A tryptophan on one of the target's helices offers a broad, flat ring for hydrophobic side chains to rest on, plus an NH that can donate a hydrogen bond. It belongs to a Gnk2-homologous domain-containing protein from Brassicaceae, paired here with an 89-residue minibinder. All structures and binding effects below are computed, and only experiments could confirm them.

Target sequence: MSLNYLSPILCFVLALSFGYVSAEPSCGGDSLFFRPNSTYDINRRLLLSTLASNVSSRDGFYNVSLGEGTERIYVLGLCIPGTDPKVCSECIQPASDGLLKNCPNQTDSWDWRAANTLCFVRYSNHSFFTQIGLEPTQQEFYDIDVTGDAAEYKRSWEGLMERMIS

Starting binder: MKIKRSDILDSSAYLEGDKLIVDAIVKLEGEPPIGVRIIFEGDDLTVKISPKLALQIAPASRTDKNRVPLSEEQIDNMIDIIEKAFDAL

This is the structural model for those sequences.
């Protein structure tokens, strides 16, 4: 089947639709597990069960930690800027519930959803607030090389680069 | 594809080594937003597009003090670059 007549916009929308296909929650990439009903697990359930309300009431961004030492848990919830609080809550809640259900023992788990917004939920036994950790893989990028055009735009950006270096 | 300034939900810039990186979250009609990363490296200009990138950009633009906001001229320049990248798809 030839697609050479399809508009670039239609091809782009189709590609984005494949890119928005949500994967299963990530239930940890390491071998670390917590014990059921440990302090970590109790705090995990508490923070995840209240996360949708806390994120939506704080302009779509809420990070928190609870506990001490090896029992300390770090939780982040976020929605894309400009998301209506109700839409944000309706994105976060299923992601949080899904982590509780599908990641019963893992110390570092996350999920993201593409619905009426984009939202992200993660909990971990180490701080990740300086780097959220949701990096697209090479296969999840569409790369466009605009060779030769950098010089055309360079003047706009030179002042910014100078300010950042100084 | 035509992009208005109001379609830019977030934008910021930072340096990574010798590269200037410009990030944006772009509103799409009828679809969730998408992340766009523009990389200036020497004479080369690369545009990377990913839905998940938006979820990386949003928190970083609020918390990463190495990121700076764009001027109106830079936003217009960025939009022109993004439109060219979309047309090349």
């Amino acid at each position: 089947m030839s697609l050479n007549y399809l508009s670039p916009i239609l091809c782009f929308v189709l590609a984005l639709s494949f890119g928005y296909v949500s994967a299963e929650p990530s239930c940890g990439g390491d071998s670390l597990f917590f014990r059921p009903n440990s302090t970590y697990d109790i705090n995990r359930r508490l923070l995840l069960s209240t996360l949708a309300s806390n994120v939506s009431s704080r302009d779509g961004f809420y990070n928190v930690s609870l506990g001490e030492g090896t029992e300390r848990i770090y939780v982040l919830g976020l929605c894309i800027p400009g998301t209506d609080p109700k839409v944000c809550s309706e994105c976060i809640q299923p992601a949080s519930d899904g982590l509780l259900k599908n990641c019963p023992n893992q110390t570092d788990s996350w999920d993201w959803r593409a619905a009426n917004t984009l939202c992200f939920v993660r909990y971990s036994n180490h701080s990740f607030f300086t780097q959220i950790g949701l990096e697209p893989t090479q296969q999840e990028f569409y790369d466009i090389d605009v060779t030769g055009d950098a010089a055309e735009y360079k003047r706009s950006w030179e002042g910014l680069m100078e300010r950042m270096i100084s | 594809m035509k992009i208005k300034r109001s379609d830019i939900l977030d934008s910021s810039a930072y340096l990574e080594g010798d590269k200037l990186i410009v990030d944006a979250i772009v509103k799409l009609e009828g679809e969730p937003p998408i992340g766009v990363r523009i990389i200036f490296e020497g004479d080369d200009l690369t545009v990377k597009i990913s839905p998940k990138l938006a979820l990386q950009i949003a928190p970083a633009s609020r918390t990463d003090k190495n990121r700076v906001p764009l001027s109106e001229e830079q936003i217009d320049n960025m939009i022109d670059i993004i439109e060219k990248a979309f047309d090349a798809l």

That tryptophan is the target's W157, and the binder surrounds it with side chains from strands 2 and 3 and helix 2. The binder's strand 4 pairs with the target's backbone from Y142 to V146, while helix 1 lies across target residues F61, W112 and L134.

Does binding get better or worse with P32L, K48R and V68Q? Better, according to the prediction, so this mutant becomes the working design. In a binder loop, L32 exchanges proline's contacts with the target's Y20, A114 and L118 for V13 and N116. On strand 4, R48 keeps the salt bridge to the target's D143, and the loop residue Q68 still meets the target's L160 and M164. No single substitution can claim the gain.

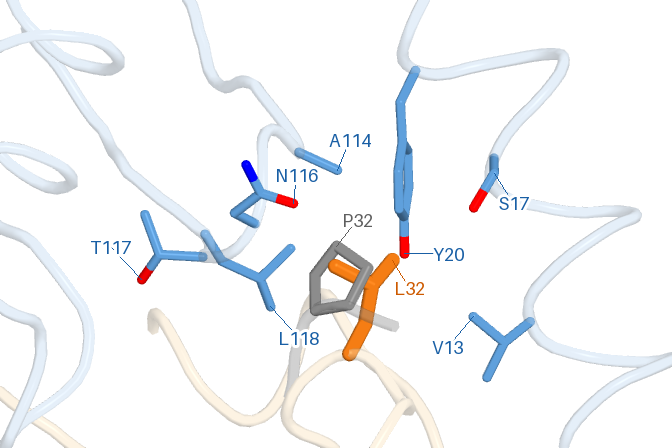
P32L near target residues V13, Y20 and N116, with the old side chain gray, the new one orange and the target's residues blue. These views use one predicted model apiece and draw its polar contacts as dashes; some don't hold up in repeat predictions, and the text doesn't count them.

Does A85F leave affinity intact? No, predicted affinity drops, and alanine stays. This helix 2 position rests against the target's I144, and phenylalanine reaches the target's Y142 as well. Meanwhile, the binder's N77 loses its hydrogen bond to the backbone of the target's Y153. The ring may be too bulky to let the helix sit comfortably.

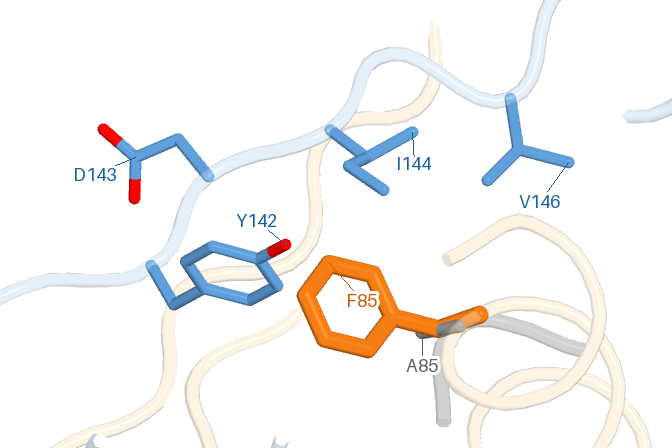
A85F beside the target's Y142 and I144.

How do E31L and K52R alter recognition of the target? Modelled recognition worsens, so neither is kept. Loop position 31 moves from the target's L10 to L14. In helix 1, arginine retains all of lysine's partners, including the salt bridge to the target's E140. Farther along, that helix loses contact with the target's F120 and F61, but the contacts do not identify the substitution responsible.

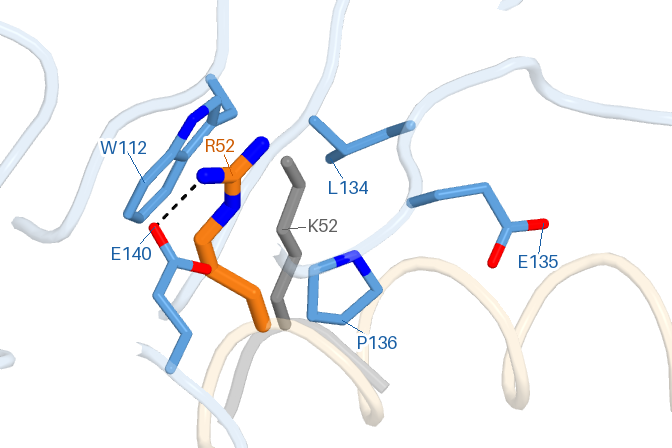
K52R among the target's W112, L134, P136 and E140.

Do N77S, I81T and K84G make this a weaker binder? Yes, weaker in the prediction, and they are dropped. All three shorten side chains on helix 2. S77 lacks asparagine's hydrogen bonds to the target's Y153, S156 and W157. T81 still touches the target's Y153, but G84 gives up lysine's contacts with that ring and the target's V146. Lost polar bonds and glycine's poor fit to helices could both contribute.

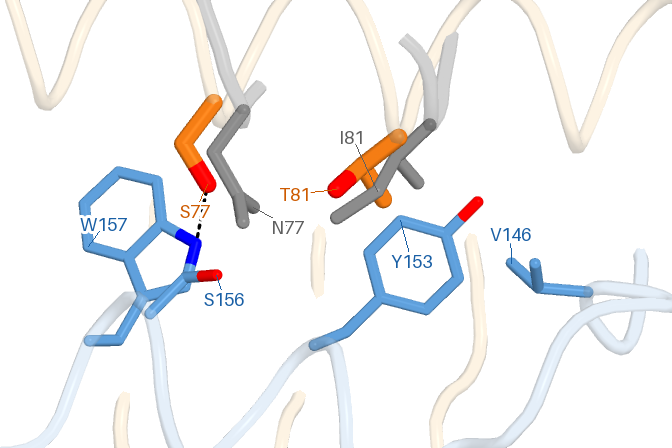
N77S and I81T near the target's Y153, S156 and W157.

Should we expect L15M, P33N and R48A to boost binding? No, expect a large decline. M15 on strand 1 adds contact with the target's I165, while N33 in a loop lets go of the target's L118. A48 cannot form arginine's salt bridge to the target's D143. Losing that charge pair beside the paired strands is a plausible cause, though it is not tested alone. The mutant is discarded.

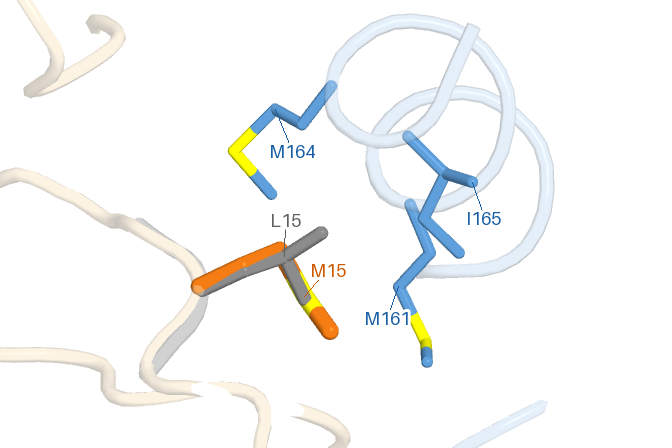
L15M beside the target's M161, M164 and I165.

What do L20I, F40K and L89A do to binding? They greatly weaken predicted binding, and none is kept. I20 on strand 2 retains its partners. On strand 3, K40 puts a charge where an aromatic ring met the target's Y153, K154 and W157, and the terminal A89 loses the target's Y142. The binder shifts, giving up a backbone hydrogen bond to the target's V146, perhaps because the larger hydrophobic residues helped seat it.

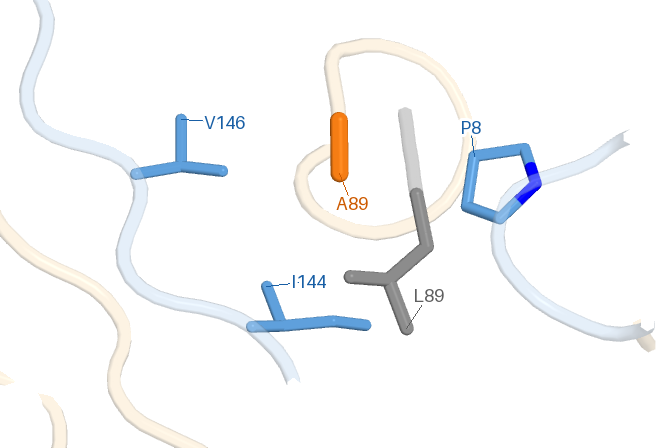
L89A near the target's P8 and I144, with the old binder laid onto the new pose.

Is binding better or worse with A13D, E31Y and I49Y? Most likely worse, so the working design stands. D13 on strand 1 gains a hydrogen bond to the target's W157, Y49 on strand 4 adds packing against the target's Y142 and I144, and Y31 only grazes the target's L10. These contacts do not readily explain the predicted decline, although burying aspartate's charge could be costly.

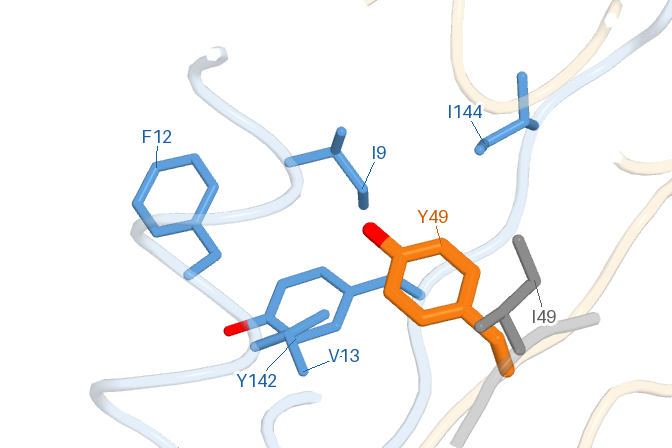
I49Y among the target's F12, Y142 and I144.

Do L45I and A88K leave affinity as it was? No, computed affinity actually rises, and both join the working design. On strand 4, I45 keeps the backbone bond to the target's V146 and extends the pairing to T147. On helix 2, alanine hardly reached the target's I144. Lysine lies against it, hydrogen bonds to the backbone of the target's D145 and forms a salt bridge with D149. Its hydrocarbon stem and charged tip seem suited to this mixed surface, though either substitution could drive the gain.

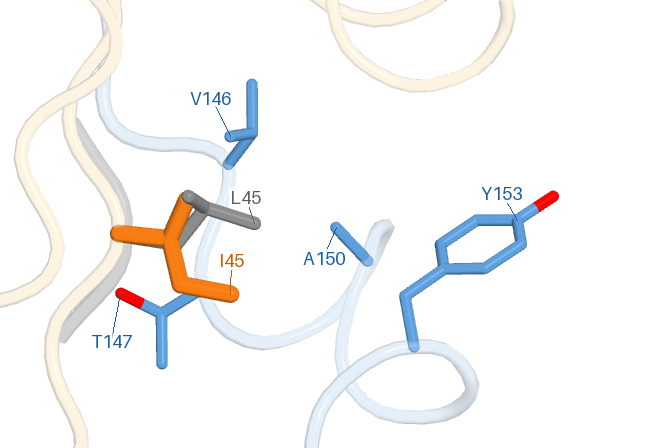
L45I beside the target's V146, T147 and A150.

How do R62M, L70W and K88R change recognition? Predicted recognition is about the same, and they are not adopted. M62 in helix 1 trades arginine's polar bonds to the target's D59 for packing against the target's G60, L78 and P81. The loop residue W70 meets the target's W157 as leucine did, and R88 loses the salt bridge to the target's D149. Gains and losses may cancel.

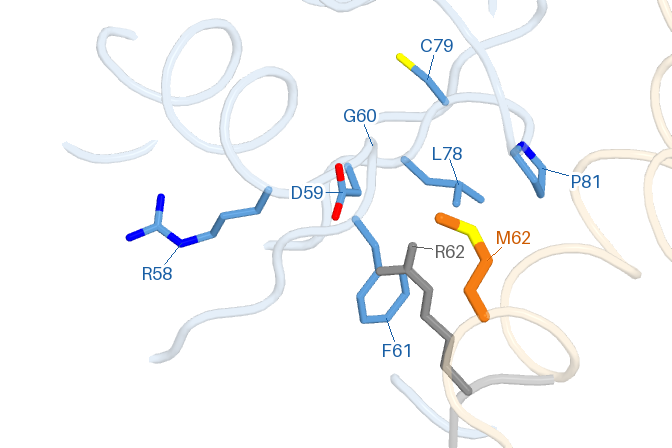
R62M near the target's D59, F61, L78 and P81.

Do P59L, A60G and T63I make the binder weaker? No, it is predicted to be stronger, and all three helix 1 substitutions carry forward. L59 keeps the target's I132 and swaps L78 for L76, while position 60 has no lasting contact before or after. I63 settles against the target's F61 and F129, which threonine only brushed. A hydrophobic side chain against these rings is a plausible source of the gain.

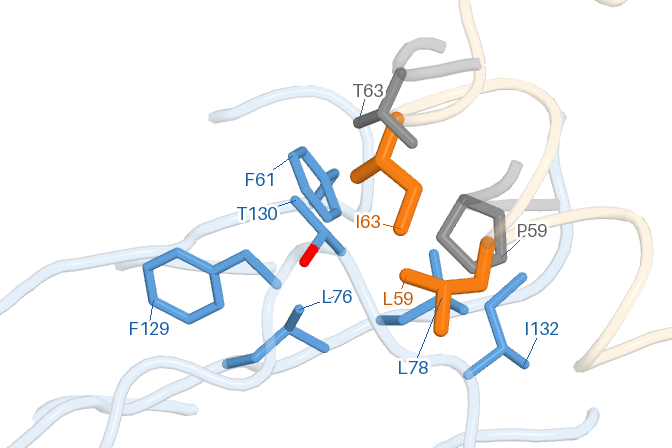
P59L and T63I near the target's F61, L76, F129 and I132.

Should Y14V and I49Y boost binding? No, expect about the same, so the working design is unchanged. Position 14 on strand 1 skims the target's M164 either way. Y49 adds packing against the target's F12 and Y142 and keeps its backbone bond, with no evident benefit. This hints that tyrosine was not the main problem in the earlier mutant containing it, although the background differs.

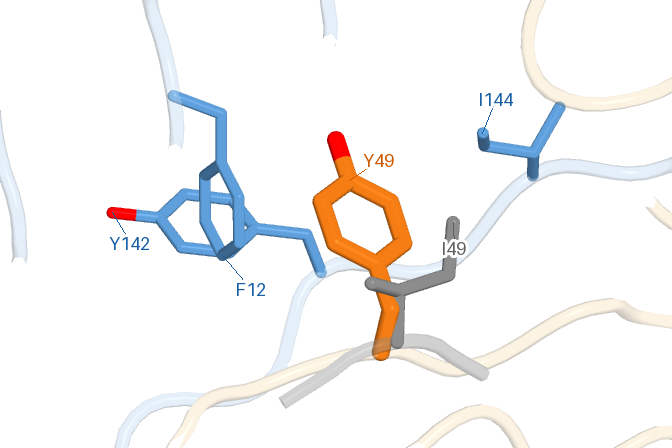
I49Y beside the target's F12, Y142 and I144.

What do D44F, S50G and F86Q do to binding? Nothing notable in the prediction, and they are left out. Position 44 on strand 4 and position 86 on helix 2 make at most glancing contact with the target. G50, on strand 4, loses serine's hydrogen bond to the backbone of the target's E140, which seems dispensable in this combination.

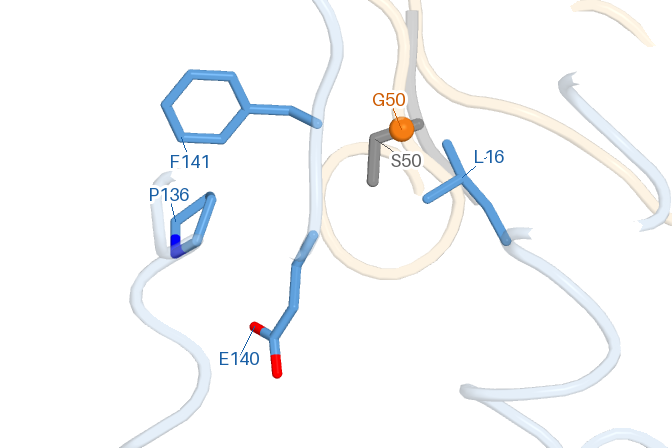
S50G near the target's E140 and F141.

Does binding improve or worsen with D18F and K84I? It is predicted to get much worse, and the mutant is set aside. Beforehand, the binder's loop residue D18 scarcely reaches the target's M161, and K84 lies against the target's D149. The mutant cannot be placed reliably on the target, so its contacts offer no explanation. Replacing two charged residues with hydrophobic ones may be unfavorable at these positions.

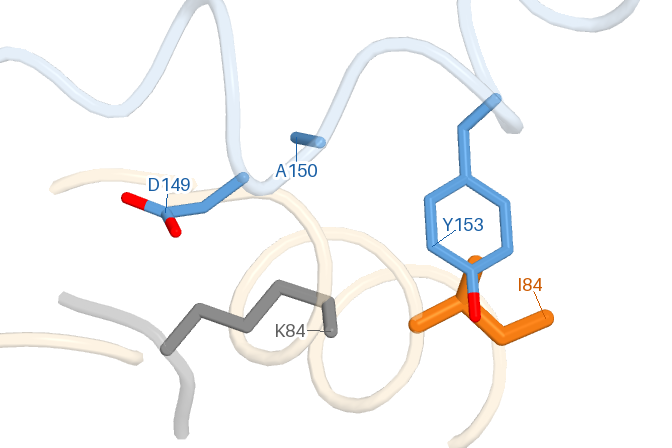
K84I near the target's D149 and Y153, with the mutant laid onto the earlier design's pose.

Does L59S leave affinity unchanged? No, predicted affinity increases, and serine is kept. It still touches the target's I132 but releases L76. Earlier in helix 1, P51 gains contact with the target's W112, and K52 with the target's E140. This lone substitution suggests that a small side chain at 59 lets the helix settle better than leucine does.

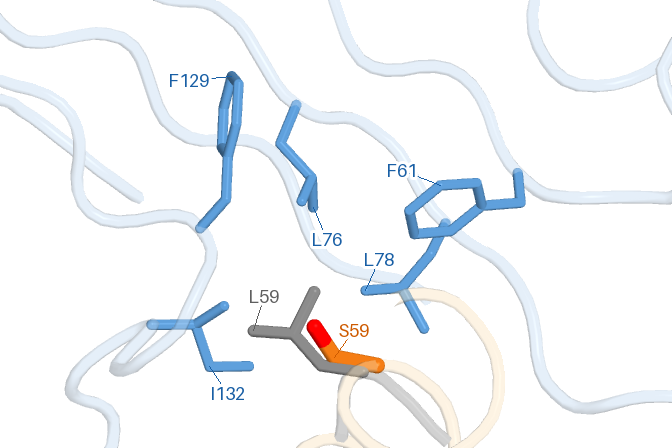
L59S near the target's L76 and I132.

How does F40A affect recognition? Computed recognition worsens, so phenylalanine stays. Alanine still touches the target's W157, but the binder shifts, and its L15 loses the target's M161, M164 and I165. The mutant containing F40K also shifted, supporting the idea that this ring helps position the binder against the target's helix.

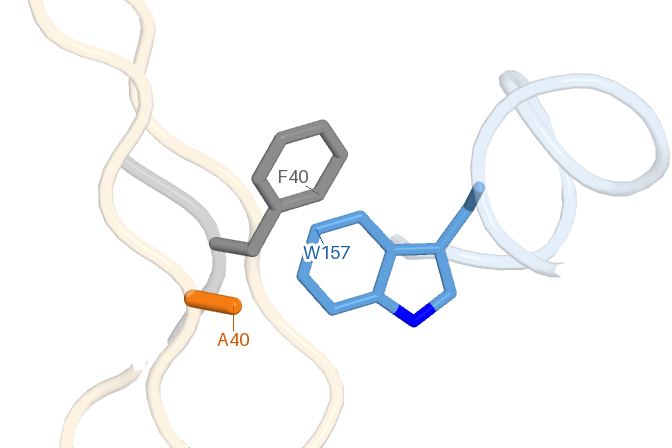
F40A beside the target's W157.

Do K19R, K52L and R62K make a weaker binder? Yes, weaker as modelled, and none is kept. Position 19 on strand 2 remains at the fringe of the interface. L52 still meets the target's W112 and P136 but cannot form the salt bridge to E140, and K62 loses arginine's hydrogen bond to the backbone of the target's D59. These polar losses are the likely explanation.

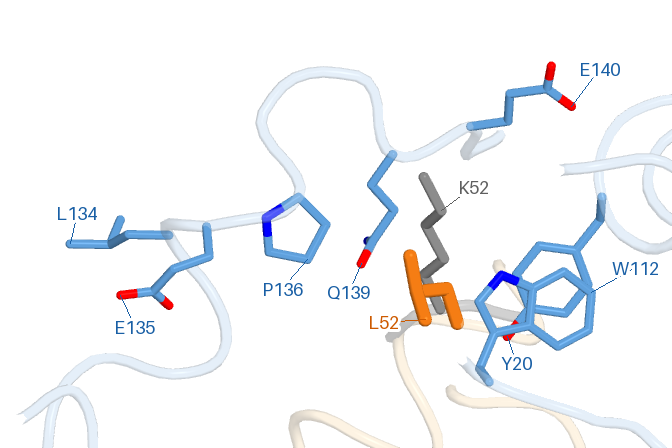
K52L among the target's W112, P136 and E140.

The best design overall carries P32L, L45I, K48R, P59S, A60G, T63I, V68Q and A88K. It is predicted to bind far better than the starting binder, with a confidently modelled interface.

Final binder: MKIKRSDILDSSAYLEGDKLIVDAIVKLEGELPIGVRIIFEGDDITVRISPKLALQIASGSRIDKNRQPLSEEQIDNMIDIIEKAFDKL

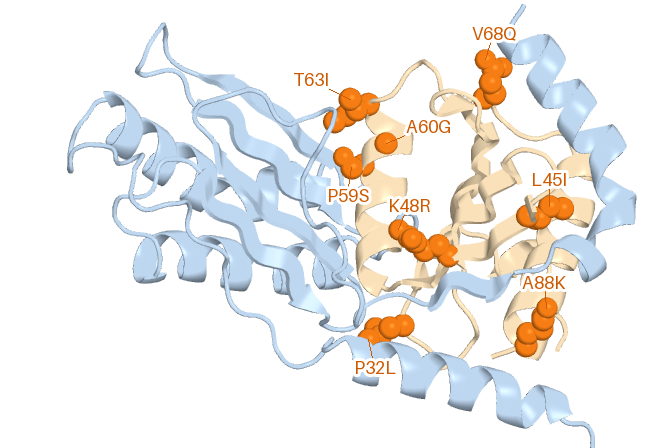
The final complex, with the target pale blue, the binder pale orange and side chains that differ from the start shown as orange spheres.

For this target, the predictions favor a binder strand whose positions 45, 47 and 49 pair with the target's backbone from Y142 to T147. Positive side chains flank that pairing, with the binder's R48, K52 and K88 meeting the target's D143, E140 and D149, respectively. Around the target's W157 and Y153, they favor phenylalanine at binder position 40, hydrophobic neighbors such as L20 and I81, and asparagine at 77. On helix 1, they favor a small serine at 59, with L55 and I63 covering the target's aromatic patches. Only binder positions 40, 59 and 85 are tested alone, so the other preferences are less certain.

The predictions argue against bulk at binder position 85, removing the ring at 40, trimming helix 2's contact face, and combinations that strip the charge from 48, 52 or 84. Extra contacts alone do not ensure better predicted binding, so a larger side chain should be judged together with what its neighbors lose.